# Reading an antibody interface on a RelE/ParE toxin

An arginine, with its long reach and a charged tip that can donate hydrogen bonds, stands out on one helix of a type II toxin-antitoxin system RelE/ParE family toxin from Campylobacterales. The binder designed against this target is an antibody Fv.

Target sequence: MYRLEIADYAKSIIAKQNPKNQRLLQSKLDDLEQGNFSGDKALKGRHKGKFRKRAGDFRIIYLKSEEVLLVCVIHIGHRKDIYKD

Starting Fv: VH: DVQLQESGPSLVKPSQTLSLTCSVTGDSISNKIWSWIRKFPGNRLEYMGYVWFSDITFYNPSLKSRISITRDTSKNQYYLDLNSVTTEDTATYYCANGDPDYWGQGTLVTVSA VL: DIVLTQSPATLSVTPGNSVSLSCRASQSVGNDLHWYQQKSHESPRLLIKYASTLLSGIPSRFSGSGSGTDFTLSINSVETEDFGMYFCQQGDSYPLTFGGGTKLEIK

Backbone model:
């Protein structure tokens, strides 16, 4: 099992969502905790070193360390806005 | 499978705080939404709120100033505190997951002098 | 809050007959409407999720239909174990809300 750390900004995005989106995000965060990275993509360019998990219209951006079994969720955003900054 | 069990007092006096515990087995509470729901005499169900991650909550506006939902991941438990109860808070209290499709058995709490 | 109005409040039925229970939402909930059965001294049991998806282990005589604001739970050929309370619940917005219930009882 991976320990899951979630950045405060990502938590604030989660808290604003309707029940359907919260349940979807919960399911995808559970996948990360279980070490299920299937279908996730390594990001390129200025985001190199980060990974992206899809959650419907949302994208979960994270870092992972297999050495200490840690996933850090650094951003959650709508697919249209996720690559800003 | 996930199992939930409520525990706490069955009788609370008016103006006191109603405090209940939900013990969860078969899953970790760590990164999941956990709810409290109550059923009044006459079969009306009310969604009271949830806790997700220790600092993300929702409270029904009808209860906002009186309700607190907290959790302890080391015990795999989450809690309901309802302040300043009246006889109108007499109900069966259920803990449940976020959907909710897993429910506890329910515990009847009577508020009476 | 989204108000769910169930009708009728009580249905009396002879086993073997079919019934339909109505749930109406005060605003559209899309398909985010779910049906529960609750028997005396038991917790609610989810029967149908997302208007029409029957949960595993629920008898096929139960079915659901509708979208938006008008929803129906149908029980074809009611059996004696079906008597009890039935609630609809919307999952579209917080707070989650429940209908007032329909009591299904033996005629």
């Amino acid at each position: 099992m991976y320990r899951l750390e979630i950045a405060d900004y990502a938590k604030s995005i989660i808290a604003k969502q309707n029940p359907k989106n919260q349940r979807l995000l919960q399911s995808k965060l559970d996948d990360l905790e279980q070490g299920n990275f299937s279908g996730d993509k390594a990001l390129k360019g200025r985001h190199k070193g980060k990974f992206r998990k899809r959650a419907g219209d949302f994208r979960i951006i994270y870092l992972k360390s297999e050495e200490v079994l840690l996933v850090c969720v650094i951003h959650i955003g709508h697919r249209k806005d996720i690559y800003k900054d | 499978d996930v199992q939930l069990q409520e525990s706490g007092p069955s009788l609370v006096k008016p103006s006191q705080t109603l405090s209940l515990t939900c013990s969860v087995t078969g899953d970790s509470i760590s990164n999941k939404i956990w709810s409290w729901i109550r059923k009044f005499p006459g079969n009306r169900l009310e969604y009271m709120g949830y806790v997700w991650f220790s600092d993300i909550t929702f409270y029904n506006p009808s209860l906002k100033s009186r309700i607190s939902i907290t959790r302890d991941t080391s015990k795999n438990q989450y809690y309901l505190d309802l302040n300043s109860v009246t006889t109108e808070d007499t109900a069966t209290y259920y803990c449940a997951n976020g959907d909710p499709d897993y429910w506890g058995q329910g515990t009847l709490v009577t508020v009476s002098a | 809050d989204i108000v769910l109005t169930q009708s009728p409040a009580t249905l009396s039925v002879t086993p073997g007959n079919s019934v339909s229970l109505s749930c109406r939402a005060s605003q559209s909930v899309g398909n985010d409407l779910h049906w529960y059965q609750q028997k005396s001294h038991e917790s609610p049991r989810l029967l149908i999720k997302y208007a029409s998806t029957l949960l595993s282990g629920i008898p096929s005589r139960f079915s659901g239909s509708g979208s938006g604001t008008d929803f129906t739970l149908s029980i074809n050929s009611v059996e004696t174990e079906d008597f009890g309370m039935y609630f609809c619940q919307q999952g579209d917005s917080y707070p989650l809300t429940f209908g007032g219930g329909t009591k299904l009882e033996i005629k």

Nothing here was measured: the structures are computed, and every binding outcome is inferred from them. Numbering runs sequentially along each chain, without an antibody numbering scheme. Binder residues are marked heavy or light, and all others belong to the target.

At the start, the light chain meets that arginine, Arg23, along with Pro19, while heavy CDR-H2 lies against Lys11, Ile14, Ala15, Gln22 and Gln26. Each mutant is made from, and compared with, the parent sequence, meaning the best design so far.

## Mutant 1

What does heavy Pro100Arg do, given that this CDR-H3 proline has no lasting contact with the target?

Predicted binding is weaker. The arginine finds no partner either. Heavy Lys32 loses its salt bridge to Asp30, and the backbone hydrogen bond to Gln26 passes from heavy Ile33 to heavy Asn31. Replacing the rigid proline may disturb neighboring loops in this setting.

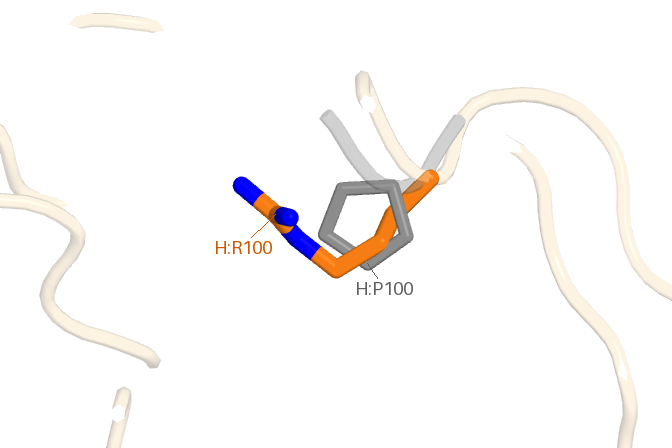
Heavy Pro100Arg, with the old binder laid onto the new pose and no target residue near enough to draw; close-ups show old side chains in gray, new ones in orange and target residues in blue. In every panel, a dashed line is a polar contact in that particular model; some don't hold up in repeat predictions, and the text doesn't count them.

## Mutant 2

Heavy Ser30Thr adds a methyl group to a CDR-H1 serine that only grazes Glu33. Does it matter?

The mutant is expected to be a much weaker binder. Threonine holds no contact. Heavy Ser54 gains a hydrogen bond to Lys11 and heavy Asn31 a backbone one to Gln26, but heavy Ile33 and Trp52 both lose their hold on Gln26. The added bulk may shift the loops.

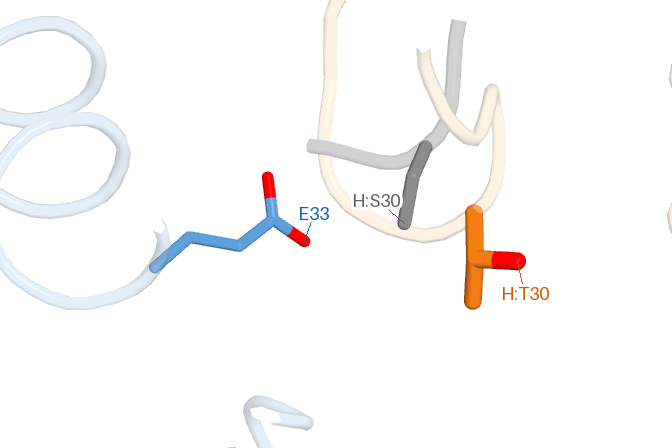
Heavy Ser30Thr beside the target's Glu33.

## Mutant 3

Heavy Trp52Asn + Ile56Tyr alters CDR-H2, where the tryptophan rests on Ile14, Gln22 and Gln26, and the isoleucine on Lys11 and Ala15. What follows?

The pair is predicted to be strongly deleterious, and the Fv cannot be placed reliably. Asparagine probably covers too little of the surface the indole occupied, although the tyrosine could also contribute.

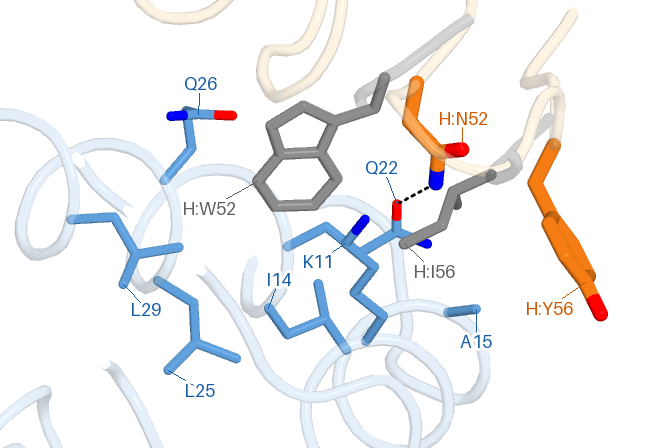
Heavy Trp52Asn + Ile56Tyr, with target residues including Lys11, Ile14, Ala15, Gln22 and Gln26.

## Mutant 4

How does heavy Ser30Leu fare, with a hydrophobic side chain replacing the serine that brushes Glu33?

Predicted binding is much weaker. Leucine makes no stable contact, and nothing else at the interface explains the drop. Together with the threonine result, this suggests that the loop prefers a small residue here.

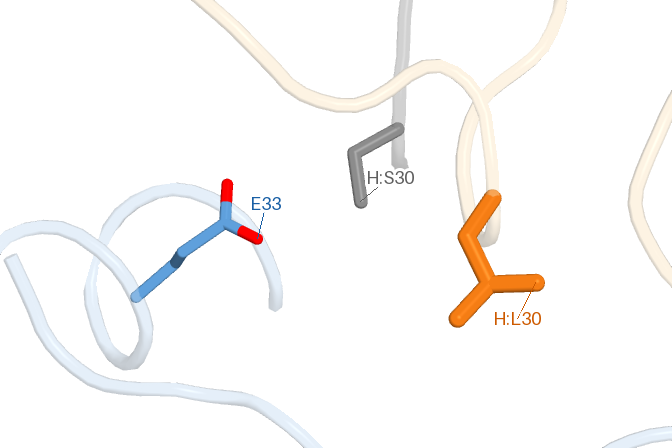
Heavy Ser30Leu near the target's Glu33.

## Mutant 5

Heavy Tyr50, in CDR-H2, forms a hydrogen bond with Gln22. What happens with heavy Tyr50His?

The modelled interface deteriorates. Histidine only skims Gln22. It can form hydrogen bonds, but is probably too short to reach where the tyrosine hydroxyl does.

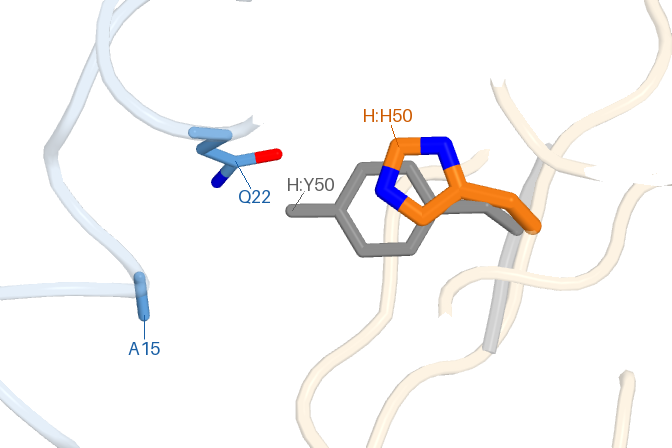
Heavy Tyr50His with the target's Ala15 and Gln22.

## Mutant 6

Light Tyr94Ala trims a CDR-L3 residue that lies against Pro19 and Gln22 and hydrogen-bonds to the latter. What is the effect?

The swap is expected to hurt. Alanine keeps only the Pro19 contact, and salt bridges vanish between light Asp32 and Arg23 and between heavy Lys32 and Asp30. A methyl group apparently offers too little to replace the ring and its hydroxyl.

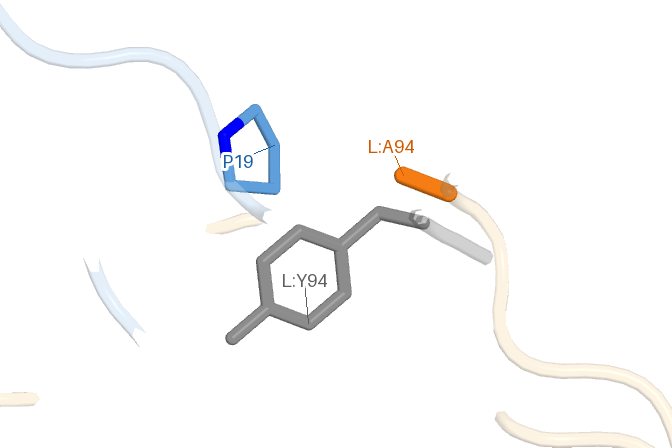
Light Tyr94Ala beside the target's Pro19, with the old binder laid onto the new pose.

## Mutant 7

In heavy Trp52Gly + Asp99Glu, the ring lying on Ile14, Gln22 and Gln26 is removed, and a CDR-H3 acid at the edge of Arg23 is lengthened. How does that turn out?

This is expected to be a far weaker binder, with no dependable binding pose. The gap left by the tryptophan is the likelier cause, though the glutamate is not tested alone.

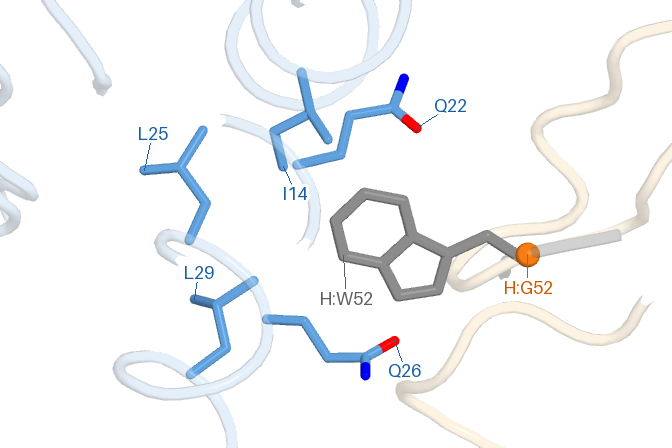
Heavy Trp52Gly with the target's Ile14, Gln22, Leu25, Gln26 and Leu29.

## Mutant 8

What about heavy Trp52Tyr + Ile56Asn, again replacing the tryptophan on Ile14, Gln22 and Gln26 and the isoleucine on Lys11 and Ala15?

Predicted binding is stronger, and this becomes the parent sequence. Tyrosine preserves the packing and adds a hydrogen bond to Gln26, while asparagine hydrogen-bonds to Gln22 and the Ala15 backbone. Heavy Asn31 also bonds to Lys11. On the other side, heavy Ile33 loses its bond to Gln26, heavy Phe53 leaves Ile6, and heavy Asp99 approaches the like-charged Asp30. Keeping a ring while satisfying the glutamine amides plausibly outweighs these costs, but neither swap can be credited alone.

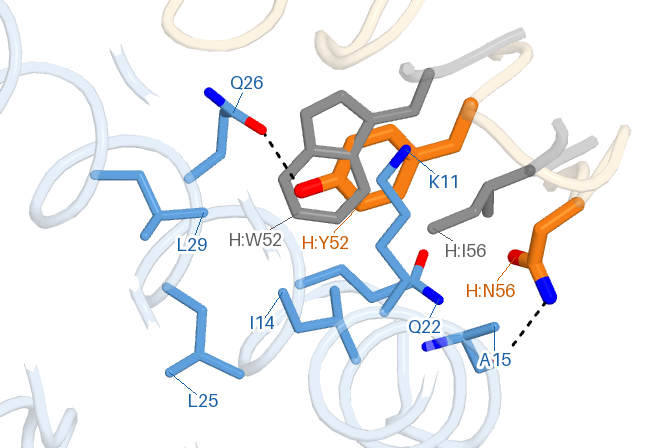
Heavy Trp52Tyr + Ile56Asn, with target residues including Ile14, Ala15, Gln22 and Gln26.

## Mutant 9

Heavy Pro100 still has no persistent target contact. What does heavy Pro100Arg do in the new parent sequence?

It is predicted to be severely deleterious, and the complex has no trustworthy pose. Lost loop rigidity or a positive charge near Arg23 could be responsible, but there are no reliable contacts to judge by.

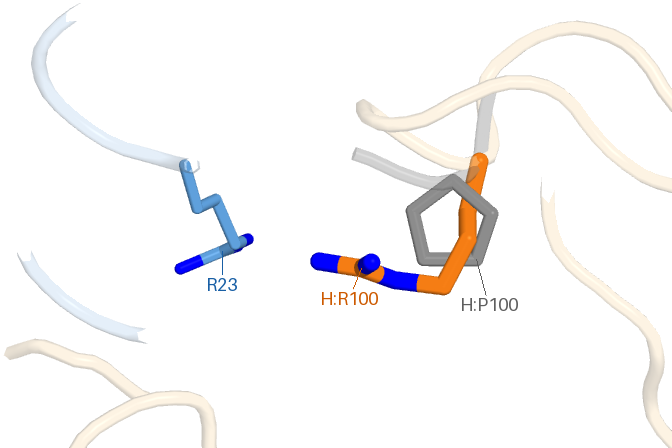
Heavy Pro100Arg near the target's Arg23, with the mutant laid onto the earlier design's pose.

## Mutant 10

Light Asp32 in CDR-L1 forms a salt bridge with Arg23, as light Asp92 in CDR-L3 does with Lys20. What comes of light Asp32Asn + Asp92Gln?

The modelled interface deteriorates sharply. The asparagine drops out of contact, and the glutamine merely brushes Lys20. Neutral amides seem poor substitutes for carboxylates on this basic patch, though the share of each swap is unknown.

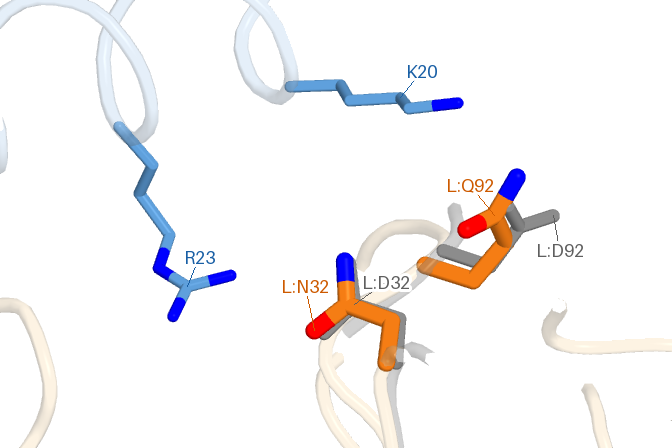
Light Asp32Asn + Asp92Gln with the target's Lys20 and Arg23.

## Mutant 11

Heavy Ser54Leu enlarges a CDR-H2 residue that has no regular contact with the target. Which way does it go?

The swap is expected to help, and it is carried forward. Leucine settles against Lys11, Ser12 and Ala15. The alanine methyl and the hydrocarbon stem of the lysine likely provide a nonpolar surface that serine leaves uncovered.

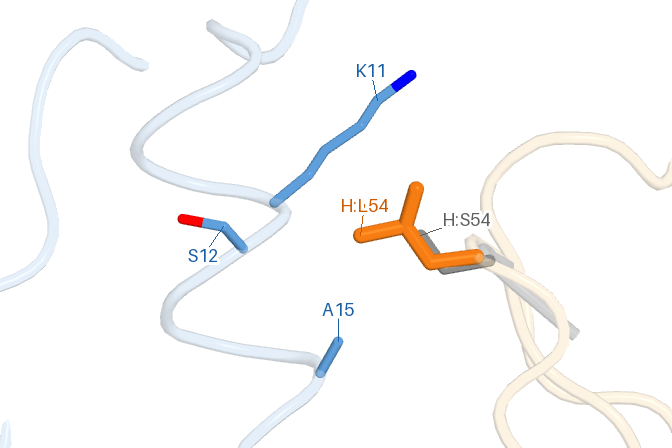
Heavy Ser54Leu with the target's Lys11, Ser12 and Ala15.

## Mutant 12

Light Tyr94 now lies against Pro19, Lys20 and Arg23. What does light Tyr94Asp change?

It is predicted to be neutral, so the tyrosine stays. Aspartate retains Pro19 and forms a salt bridge with Arg23, which also gains packing from heavy Ile33 and light Leu96. However, Arg23 gives up its salt bridge to light Asp32 and its hydrogen bonds to light His34 and the heavy Asp99 backbone. The arginine appears to trade partners for no net gain.

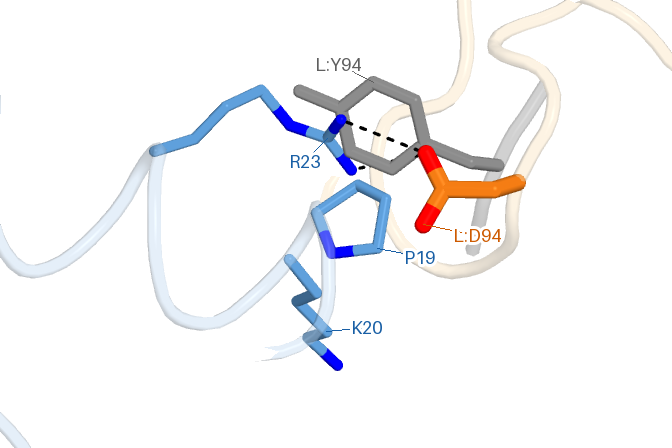
Light Tyr94Asp with the target's Pro19, Lys20 and Arg23.

## Mutant 13

Heavy Phe53Leu + light Asp32Thr replaces a CDR-H2 ring resting on Lys11 and Ile14, along with the acid paired with Arg23. What is the result?

Predicted binding is far weaker, and no convincing pose emerges. Losing the charge opposite Arg23 is a plausible cause, as in mutant 10, but the leucine's part cannot be separated.

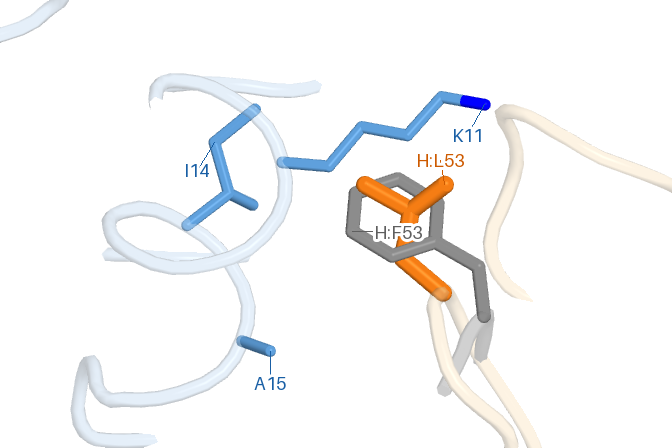
Heavy Phe53Leu with the target's Lys11, Ile14 and Ala15.

## Mutant 14

How does heavy Phe53Ile + Pro100Arg behave, given that the phenylalanine touches Lys11 and Ile14 and the proline has no settled contact?

The modelled interface improves, and both swaps enter the parent sequence. Isoleucine extends the packing to Ala15, and light Tyr50 regains a hydrogen bond to Arg23. Heavy Asn31 loses its bond to Lys11, and heavy Asp99 and light Tyr94 let go of Arg23. The new arginine sits near Arg23, an unpromising pairing of like charges. Since it was unfavorable alone in earlier backgrounds, a better fit of the isoleucine is a tempting explanation, but no mutant isolates it.

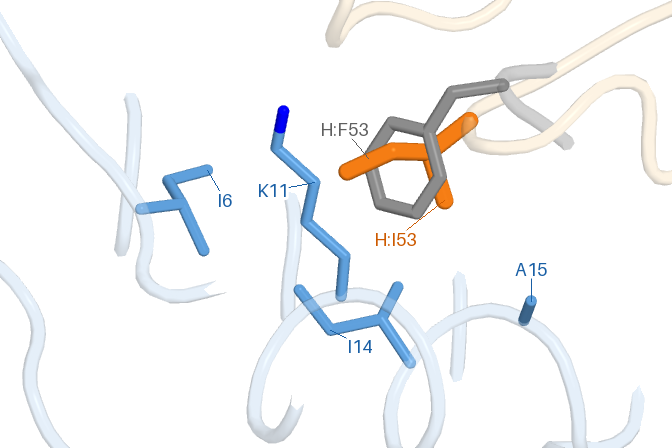
Heavy Phe53Ile with the target's Ile6, Lys11, Ile14 and Ala15.

## Mutant 15

Heavy Tyr52 covers Ile14, Gln22 and Gln26 and hydrogen-bonds to Gln26. What does heavy Tyr52Gly do?

A much weaker binder is expected. Glycine holds no contact and the Fv shifts. Heavy Ile33 and light Tyr94 pick up Gln22, and light Leu96 takes over from heavy Tyr50 at Pro19, while the salt bridge from heavy Lys32 to Glu33 breaks. This lone swap suggests that the ring anchors the pose, consistent with mutants 3 and 7.

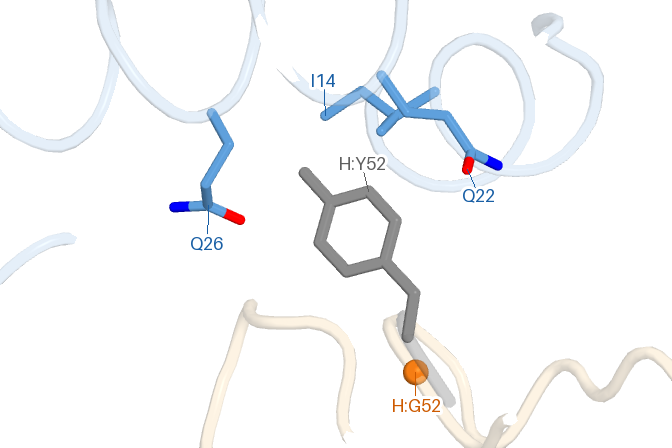
Heavy Tyr52Gly with the target's Ile14, Gln22 and Gln26.

## Mutant 16

What follows from heavy Leu54Gly, where the leucine lies across Lys11, Ser12 and Ala15?

The swap is predicted to be deleterious. Those contacts disappear, and heavy Ile53 also loses Ala15. Like serine, glycine seems too small to cover this stretch of helix.

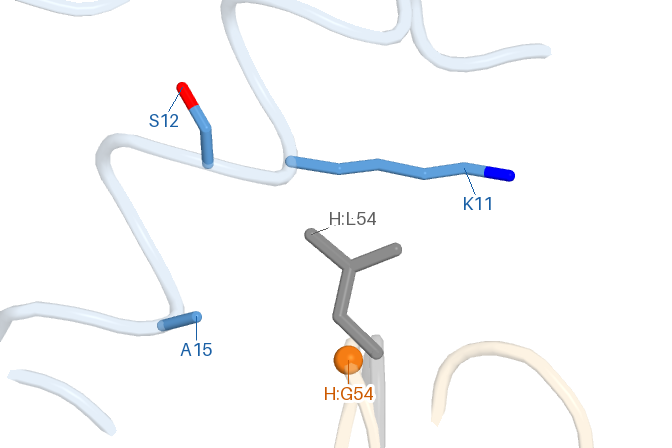
Heavy Leu54Gly with the target's Lys11, Ser12 and Ala15.

## Mutant 17

In CDR-L1, light Asp32 forms a salt bridge with Arg23 and light His34 hydrogen-bonds to it. How does light Asp32Glu + His34Asp compare?

The pair is expected to hurt badly. Yet each new acid forms a salt bridge with Arg23, and the glutamate also rests on Lys20, so the contacts do not explain the result. Crowding carboxylates in a partly enclosed space may cost more than the pairing returns.

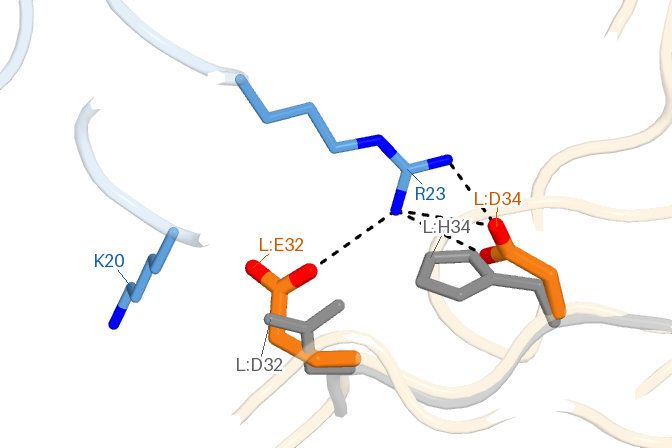
Light Asp32Glu + His34Asp with the target's Lys20 and Arg23, the old binder laid onto the new pose.

## Mutant 18

Light Asp32Lys + Tyr94Met changes the acid paired with Arg23 and the ring resting on Pro19. What happens?

Predicted binding is much weaker, and the Fv's placement becomes uncertain. Lysine probably turns attraction to Arg23 into repulsion, though the methionine may contribute too.

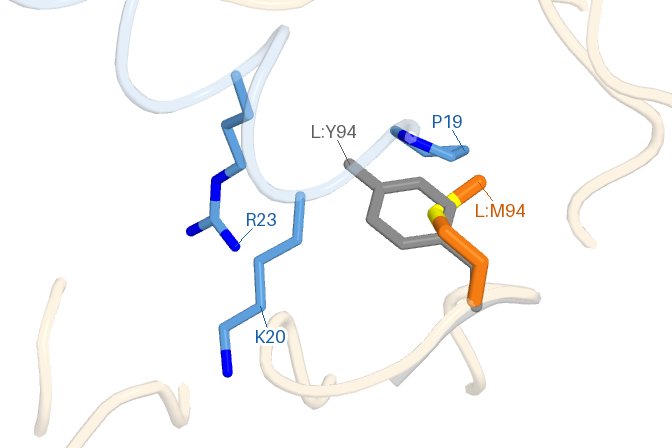
Light Tyr94Met with the target's Pro19, Lys20 and Arg23, the mutant laid onto the earlier design's pose.

## What the target asks of a binder

The best design is mutant 14, carrying heavy Trp52Tyr + Phe53Ile + Ser54Leu + Ile56Asn + Pro100Arg and an unchanged light chain. Its interface is modelled with confidence, and its predicted binding is much stronger than that of the starting Fv.

Final Fv: VH: DVQLQESGPSLVKPSQTLSLTCSVTGDSISNKIWSWIRKFPGNRLEYMGYVYILDNTFYNPSLKSRISITRDTSKNQYYLDLNSVTTEDTATYYCANGDRDYWGQGTLVTVSA VL: DIVLTQSPATLSVTPGNSVSLSCRASQSVGNDLHWYQQKSHESPRLLIKYASTLLSGIPSRFSGSGSGTDFTLSINSVETEDFGMYFCQQGDSYPLTFGGGTKLEIK

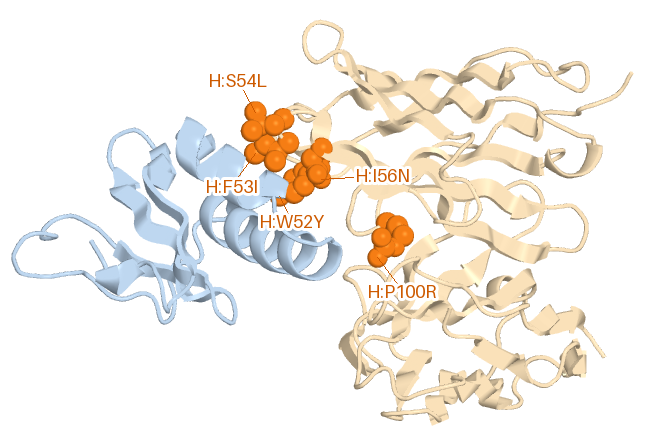
The final complex, with the target in pale blue, the binder in pale orange and side chains that differ from the start as orange spheres.

The predictions favor an aromatic ring at heavy 52, spanning Ile14, Gln22 and Gln26, with heavy Tyr50 and Asn56 supplying hydrogen bonds to Gln22. Beside them, the surface around Lys11 and Ala15 suits aliphatic side chains. The evidence is direct for heavy Leu54, whereas heavy Ile53, Asn56 and Arg100 each arrive with another swap.

On the light chain, the predictions favor Asp32, His34 and Tyr50 around Arg23, with Asp92 facing Lys20. Every mutant that changes light Asp32 has much weaker predicted binding, although each carries a second swap. Light 94, over Pro19, accepts tyrosine or aspartate but fares worse with alanine.

The predictions argue against shrinking heavy 50 or 54, removing the ring at heavy 52, enlarging heavy Ser30, or introducing heavy Arg100 on its own. Around Arg23 they favor keeping the existing arrangement, and avoiding both the removal of its acidic partner and the crowding in of more acids.